# Side-chain requirements for a minibinder against a DUF35 domain

The site considered here, on a DUF35 domain-containing protein from Alphaproteobacteria, poses a mixed chemical problem. Aromatic side chains offer nonpolar surface to cover, strands present backbone groups that need hydrogen-bond partners, and loops carry positive charge. A 76-residue minibinder has to accommodate all of these in one pose.

Target sequence: MKEQQSFAPEFEHFYDYARQGELRFPKCESCGRFHWYPMKRCPHCRSEKIGWGQVRRNGTLFSWTVVRHAFDPAFADRLPYMVGLVEFDDAPGVRFVTNLTGADAEAVHIGMELEPVFAASNDPHPLVTFRPARAVDRA

Starting binder: GRYPSGYELMYLARKRAQQEFGISDEELDDAFPRSYIVRDSESADDNSLIAEYDLPDGTVVSLDIVKGELRRYRRR

Structure prediction before any mutation:
């Protein structure tokens, strides 16, 4: 761990919030706009005053694909998986690139309501994935 | 099993592009990012997931994290 290339330092706040079960994206404190990927300056107004705005509502699937071929051999034994772009009403402009779980590819469609899953992890970078939102289950 | 996250794949592709095209962290901090999927077939399989960065010098860096293709070009 100590000699490994740490995953991107600019993600540390994202992971800190994810460990608390909170989904947050960079939000410029000067212009109020959200963005994704975490950056030193706001891509809209170039301010360095970047906060982290919380998303409390489910996301919507903007687009997706099934990955069946690894361009990096390190991932070959994890195929297939689904990756998608998720949008949020309370973080306009964010297209969050992440994994889709909890459904077969045949059940996935653009516009589908998705909820975040904050998976436990043995490393300091907990995985945040999305699954189909479920109706309230009385069972 | 933990699947590779889309945002981690995007970061790895970004680092490769920086190395291949000599792009500094400062240049990327001044970039405008976009992500989209190009549907080049009727199948949901292996469609391109593209991250683009409009750099301040007027060039674009394009990263296809599904196919592992990196490109740099000038937007006219």

All structures and binding outcomes below come from calculation rather than experiment. Each mutant is built on, and compared with, the working design, meaning the best sequence so far. Substitutions always refer to the binder.

## The second helix and the start of the first strand

The first mutant combines D29Y and Y36V, and its predicted affinity decreases. In the binder's second helix, D29 lies against target K40 and hydrogen bonds to its backbone, whereas tyrosine packs and hydrogen bonds with target R41. On the first strand, valine keeps Y36's faint contact with target L85 but not with R95. Removing an acid beside a basic loop may be costly, although the two effects cannot be separated here.

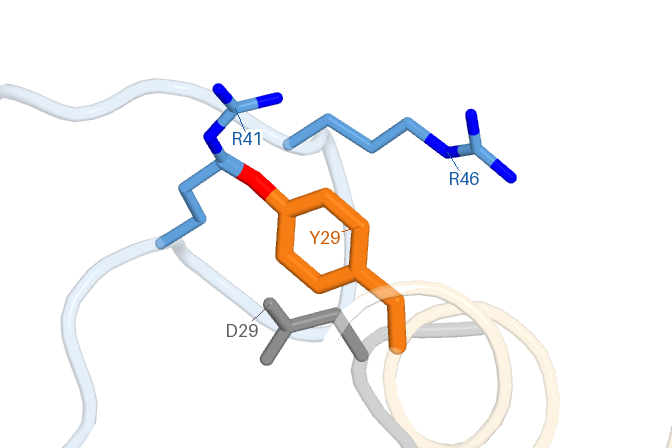
D29Y near target R41 and R46, with the old binder overlaid on the new pose; close-ups show old side chains in gray, new ones in orange and target residues in blue. Each close-up shows one of several predicted models, with close polar atoms joined by dashes; the description keeps to bonds found in a majority of the models.

F32Q is predicted to destabilize the complex. The phenylalanine, on the binder's first strand, rests on target P43 and H44, while glutamine only grazes P43. A flexible amide is probably a poor substitute for a flat ring against these cyclic side chains.

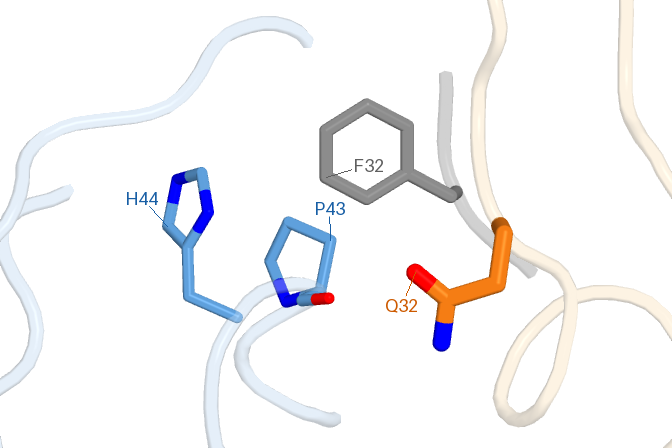
F32Q with target P43 and H44.

Predicted binding is also reduced by A31D, in the loop just before that strand. Alanine lightly touches target M39 and P43, but aspartate finds no stable partner. The pose shifts, and the binder's G6 loses its backbone hydrogen bond to target N99. A charge may be poorly accommodated beside this nonpolar patch.

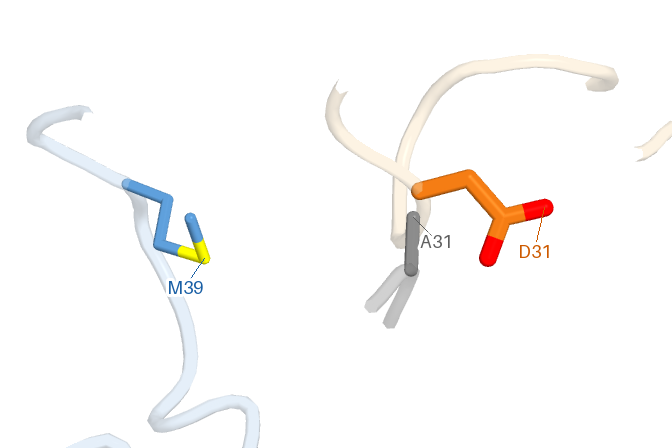
A31D beside target M39.

## The binder's loops and first strand

Together, the loop substitutions D46L and V66I are predicted to be neutral, so the working design stays. The binder's D46 bonds through its backbone to target T65 and V66, and through its side chain to H69 and the backbone of R68 and H69. Leucine keeps none of this. Meanwhile, the binder's I66 packs on target V67, which valine only brushed. The new packing may offset the lost bonds, but neither substitution is tested alone.

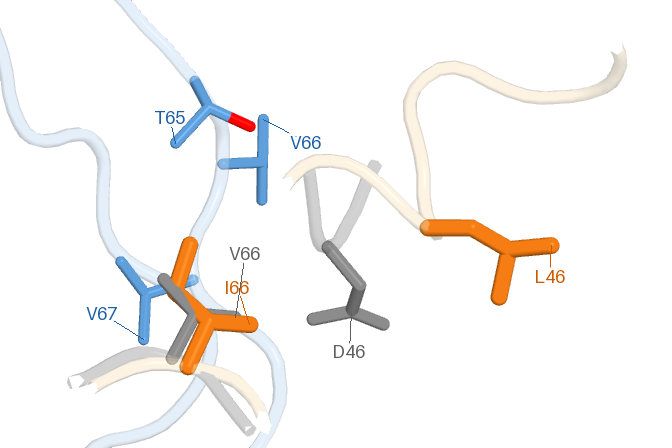
D46L and V66I with target T65, V66 and V67, the old binder overlaid on the new pose.

With P4Q, predicted binding is essentially unchanged, and the substitution is not kept. Proline, in the binder's N-terminal loop, packs on target F75, R78 and Y81, and its backbone bonds to N99. Glutamine retains only F75, suggesting that the other contacts are dispensable or compensated elsewhere.

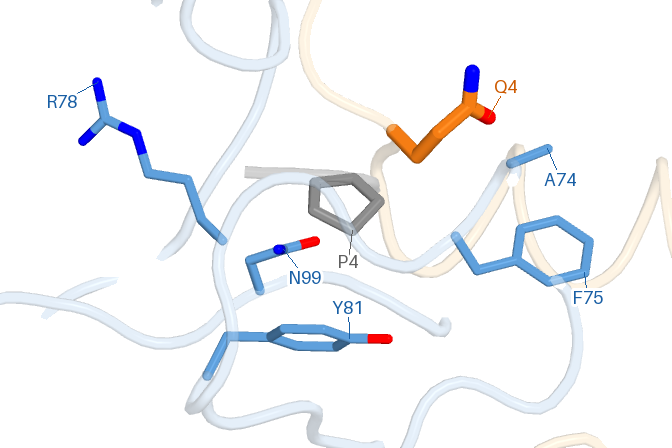
P4Q among target A74, F75, R78, Y81 and N99.

The pairing of E26R and D46I is predicted to be deleterious. In the binder's second helix, E26 barely reaches target R41, and arginine, which brings a like charge, makes no lasting contact. Isoleucine at 46 gives up the aspartate's hydrogen bonds, as leucine did. Either substitution could account for the decline.

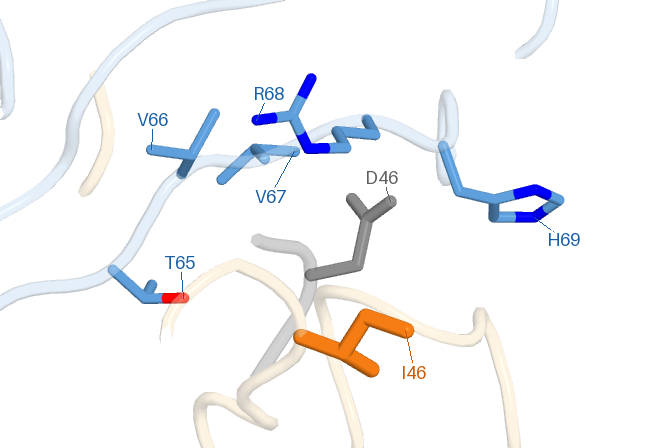
D46I with target T65, V66, V67, R68 and H69.

Predicted affinity decreases with I37H. From the binder's first strand, isoleucine packs on target S63, W64 and L85, whereas histidine keeps only a marginal contact with L85. The binder's nearby R39 also loses its hydrogen bond to the target W64 backbone. The polar ring appears to fit this surface less well than a branched hydrocarbon.

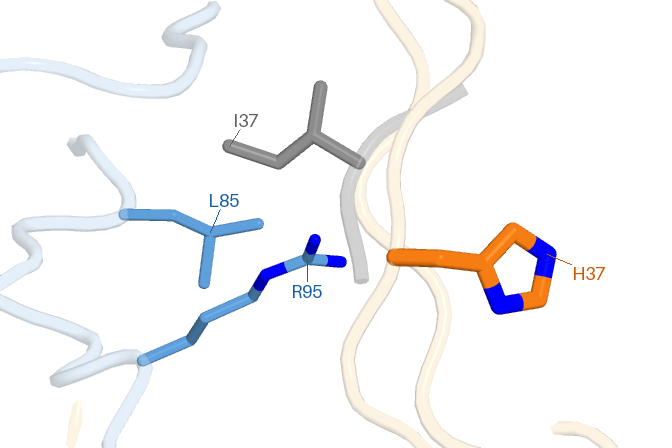
I37H with target L85 and R95, the old binder overlaid on the new pose.

D46G, on its own, is predicted to destabilize the complex. Glycine makes no persistent target contact, and the binder's A44 loses its backbone pairing with target V66. Aspartate therefore probably helps hold this loop in place, although the neutral D46L and V66I mutant suggests that its loss can be tolerated in some settings.

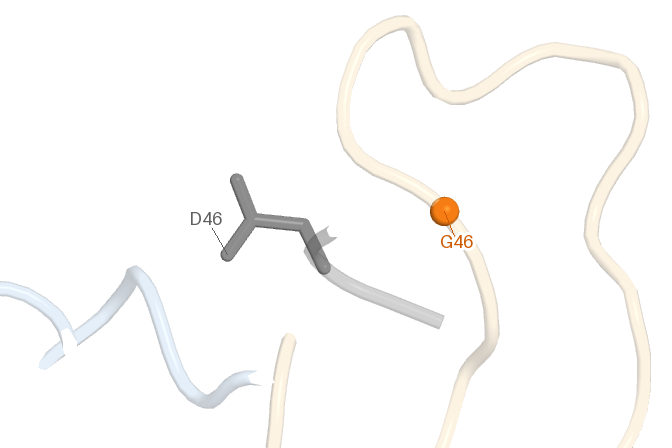
D46G, with the old binder overlaid on the new pose and no target residue near enough to draw.

For E26K with Y36I, predicted binding is reduced. Lysine loses the glutamate's slight contact with target R41, and isoleucine brushes target L85 without reaching R95. This echoes the earlier charge reversal at 26 and ring removal at 36, but neither position is ever varied alone, and such faint contacts explain little.

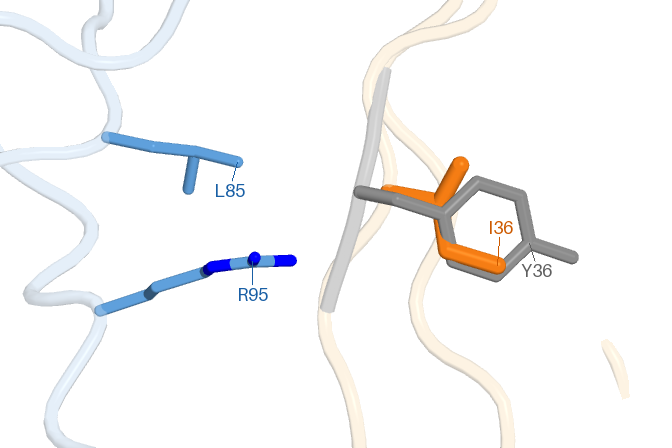
Y36I with target L85 and R95.

The adjacent loop substitutions A44I and D45E are predicted to be deleterious. Isoleucine still packs on target W64 but loses alanine's backbone hydrogen bonds to T65 and V66. Glutamate, despite conserving the charge, fails to keep aspartate's salt bridge with target R68. The loop seems to depend on a geometry that one or both larger residues disturb.

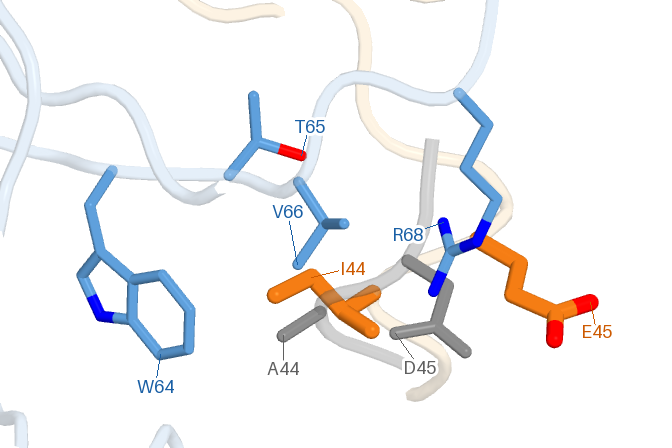
A44I and D45E with target W64, T65, V66 and R68.

N47L, in the same loop, is predicted to stabilize the complex and gives the new working design. Leucine preserves the backbone hydrogen bond that asparagine makes to target T65 and adds packing against that residue. The binder's V66 also settles onto target V67. Because the bond uses the main chain, the side chain is plausibly free to cover nonpolar surface instead.

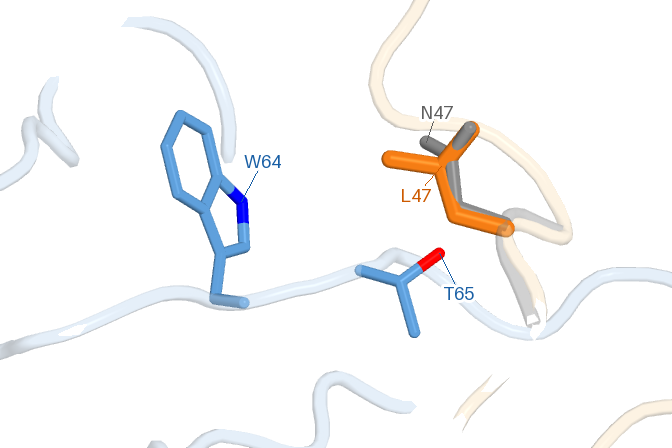
N47L beside target W64 and T65.

## The two helices and the first strand

On the N47L background, L9M causes a large decrease in predicted affinity. Leucine, in the binder's first helix, packs on target F75, while methionine merely skims Y81. Other binder residues move against target F71, and the binder's R39 and A44 lose hydrogen bonds to target W64 and T65. The change in shape may disturb how the whole binder sits.

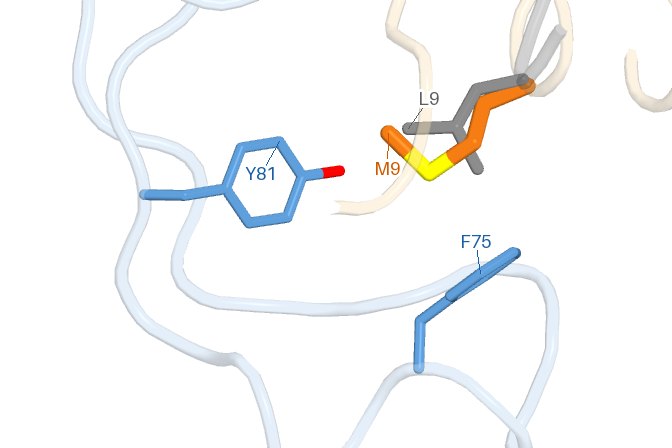
L9M with target F75 and Y81.

R16H, farther along that helix, is predicted to be strongly deleterious. Histidine packs on target F71, which arginine scarcely touches in the working design. However, the binder's L9 leaves target F75, and its R39 loses hydrogen bonds to target S63 and W64. As with L9M, closer contact with F71 accompanies losses elsewhere that may matter more.

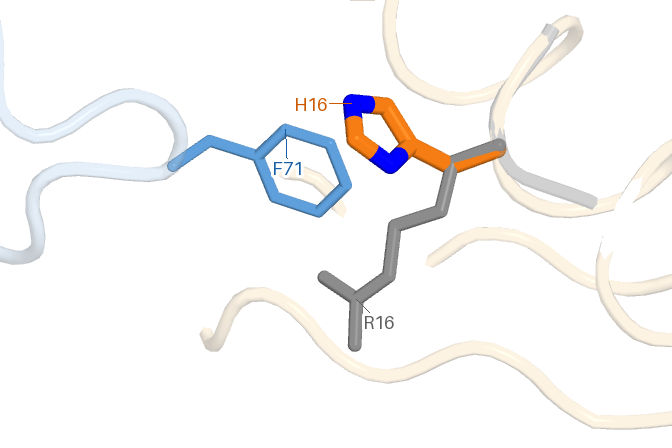
R16H next to target F71.

When D29Y is made without Y36V, predicted binding is sharply reduced. Both aspartate and tyrosine pack on target K40, and the binder's S35 loses a backbone hydrogen bond to target R95. These contacts hardly explain so large an effect, but both D29Y mutants are consistent with a preference for negative charge near the basic loop.

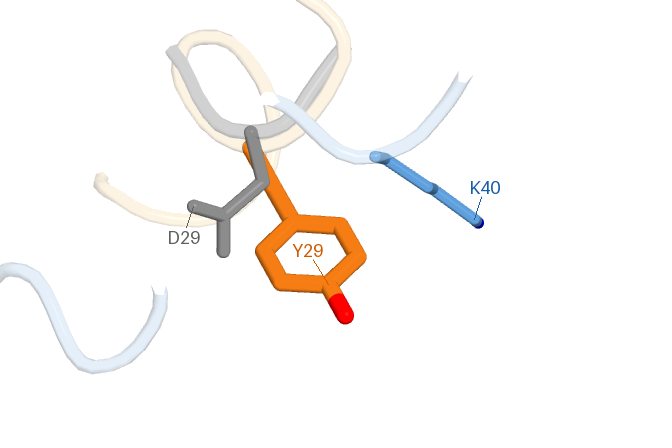
D29Y with target K40, the old binder overlaid on the new pose.

G6A combined with S35A is predicted to be beneficial, and both substitutions join N47L in the working design. In the binder's first helix, glycine offers a backbone hydrogen bond to target N99, whereas alanine packs on target W36, Y37 and V97 and bonds through its backbone to Y37. On the first strand, A35 trades serine's backbone bond to target R95 for packing on Y37, which the binder's P33 now contacts too.

The gain comes even though the binder's Y7 loses its packing on target F96 and T98 and its backbone pairing with V97. Small nonpolar groups gathering around target Y37 offer a likely explanation, but neither alanine can be credited individually.

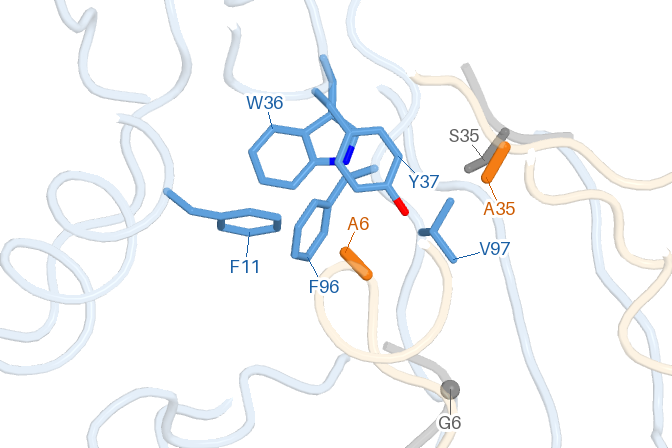
G6A and S35A with target F11, W36, Y37, F96 and V97, the old binder overlaid on the new pose.

D30N with I37F is predicted to destabilize the complex severely. In the binder's second helix, asparagine replaces the aspartate's salt bridges to target K40 and R41 with a backbone hydrogen bond to R46. Phenylalanine touches the same target residues as isoleucine, namely S63, W64, T65 and L85, but the pose shifts and the binder's P33 leaves target Y37. Lost charge, added bulk or both may be responsible.

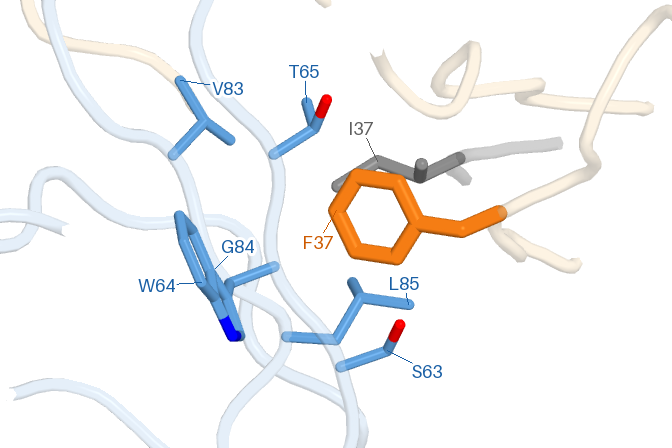
I37F with target S63, W64, T65, V83, G84 and L85.

## The resulting interface

The best design carries G6A, S35A and N47L. Its predicted binding is greatly improved over the start, and its interface is modelled with confidence.

Final binder: GRYPSAYELMYLARKRAQQEFGISDEELDDAFPRAYIVRDSESADDLSLIAEYDLPDGTVVSLDIVKGELRRYRRR

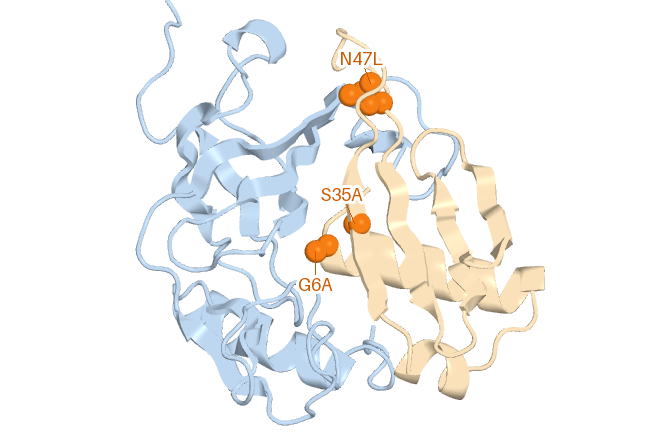
The final complex, with the target in pale blue, the binder in pale orange and the side chains that differ from the start as orange spheres.

The predictions favor compact nonpolar side chains around target Y37, supplied by the binder's A6, P33 and A35. They also favor an aromatic residue at binder position 32 against target P43, isoleucine at 37 against W64 and L85, and leucine at 47 against T65. In the final model, the binder's Y3 and Y7 cover further aromatic surface, including target Y81, F11 and Y15, though neither is varied.

Among polar contacts, the predictions favor a binder loop that follows the backbone of target residues 64 to 69, using R39, a small residue at 44 and aspartates at 45 and 46. Acids at binder positions 29 and 30 appear to suit target K40 and R41, with the evidence for 30 resting on a double mutant.

The substitutions to avoid, on these predictions, are above all L9M, R16H, D29Y and the D30N and I37F pair, followed by charge at 31, polar replacements at 32 or 37, and glycine at 46. Added packing seems most useful when it leaves the hydrogen bonds along the target's W64 to V66 strand intact.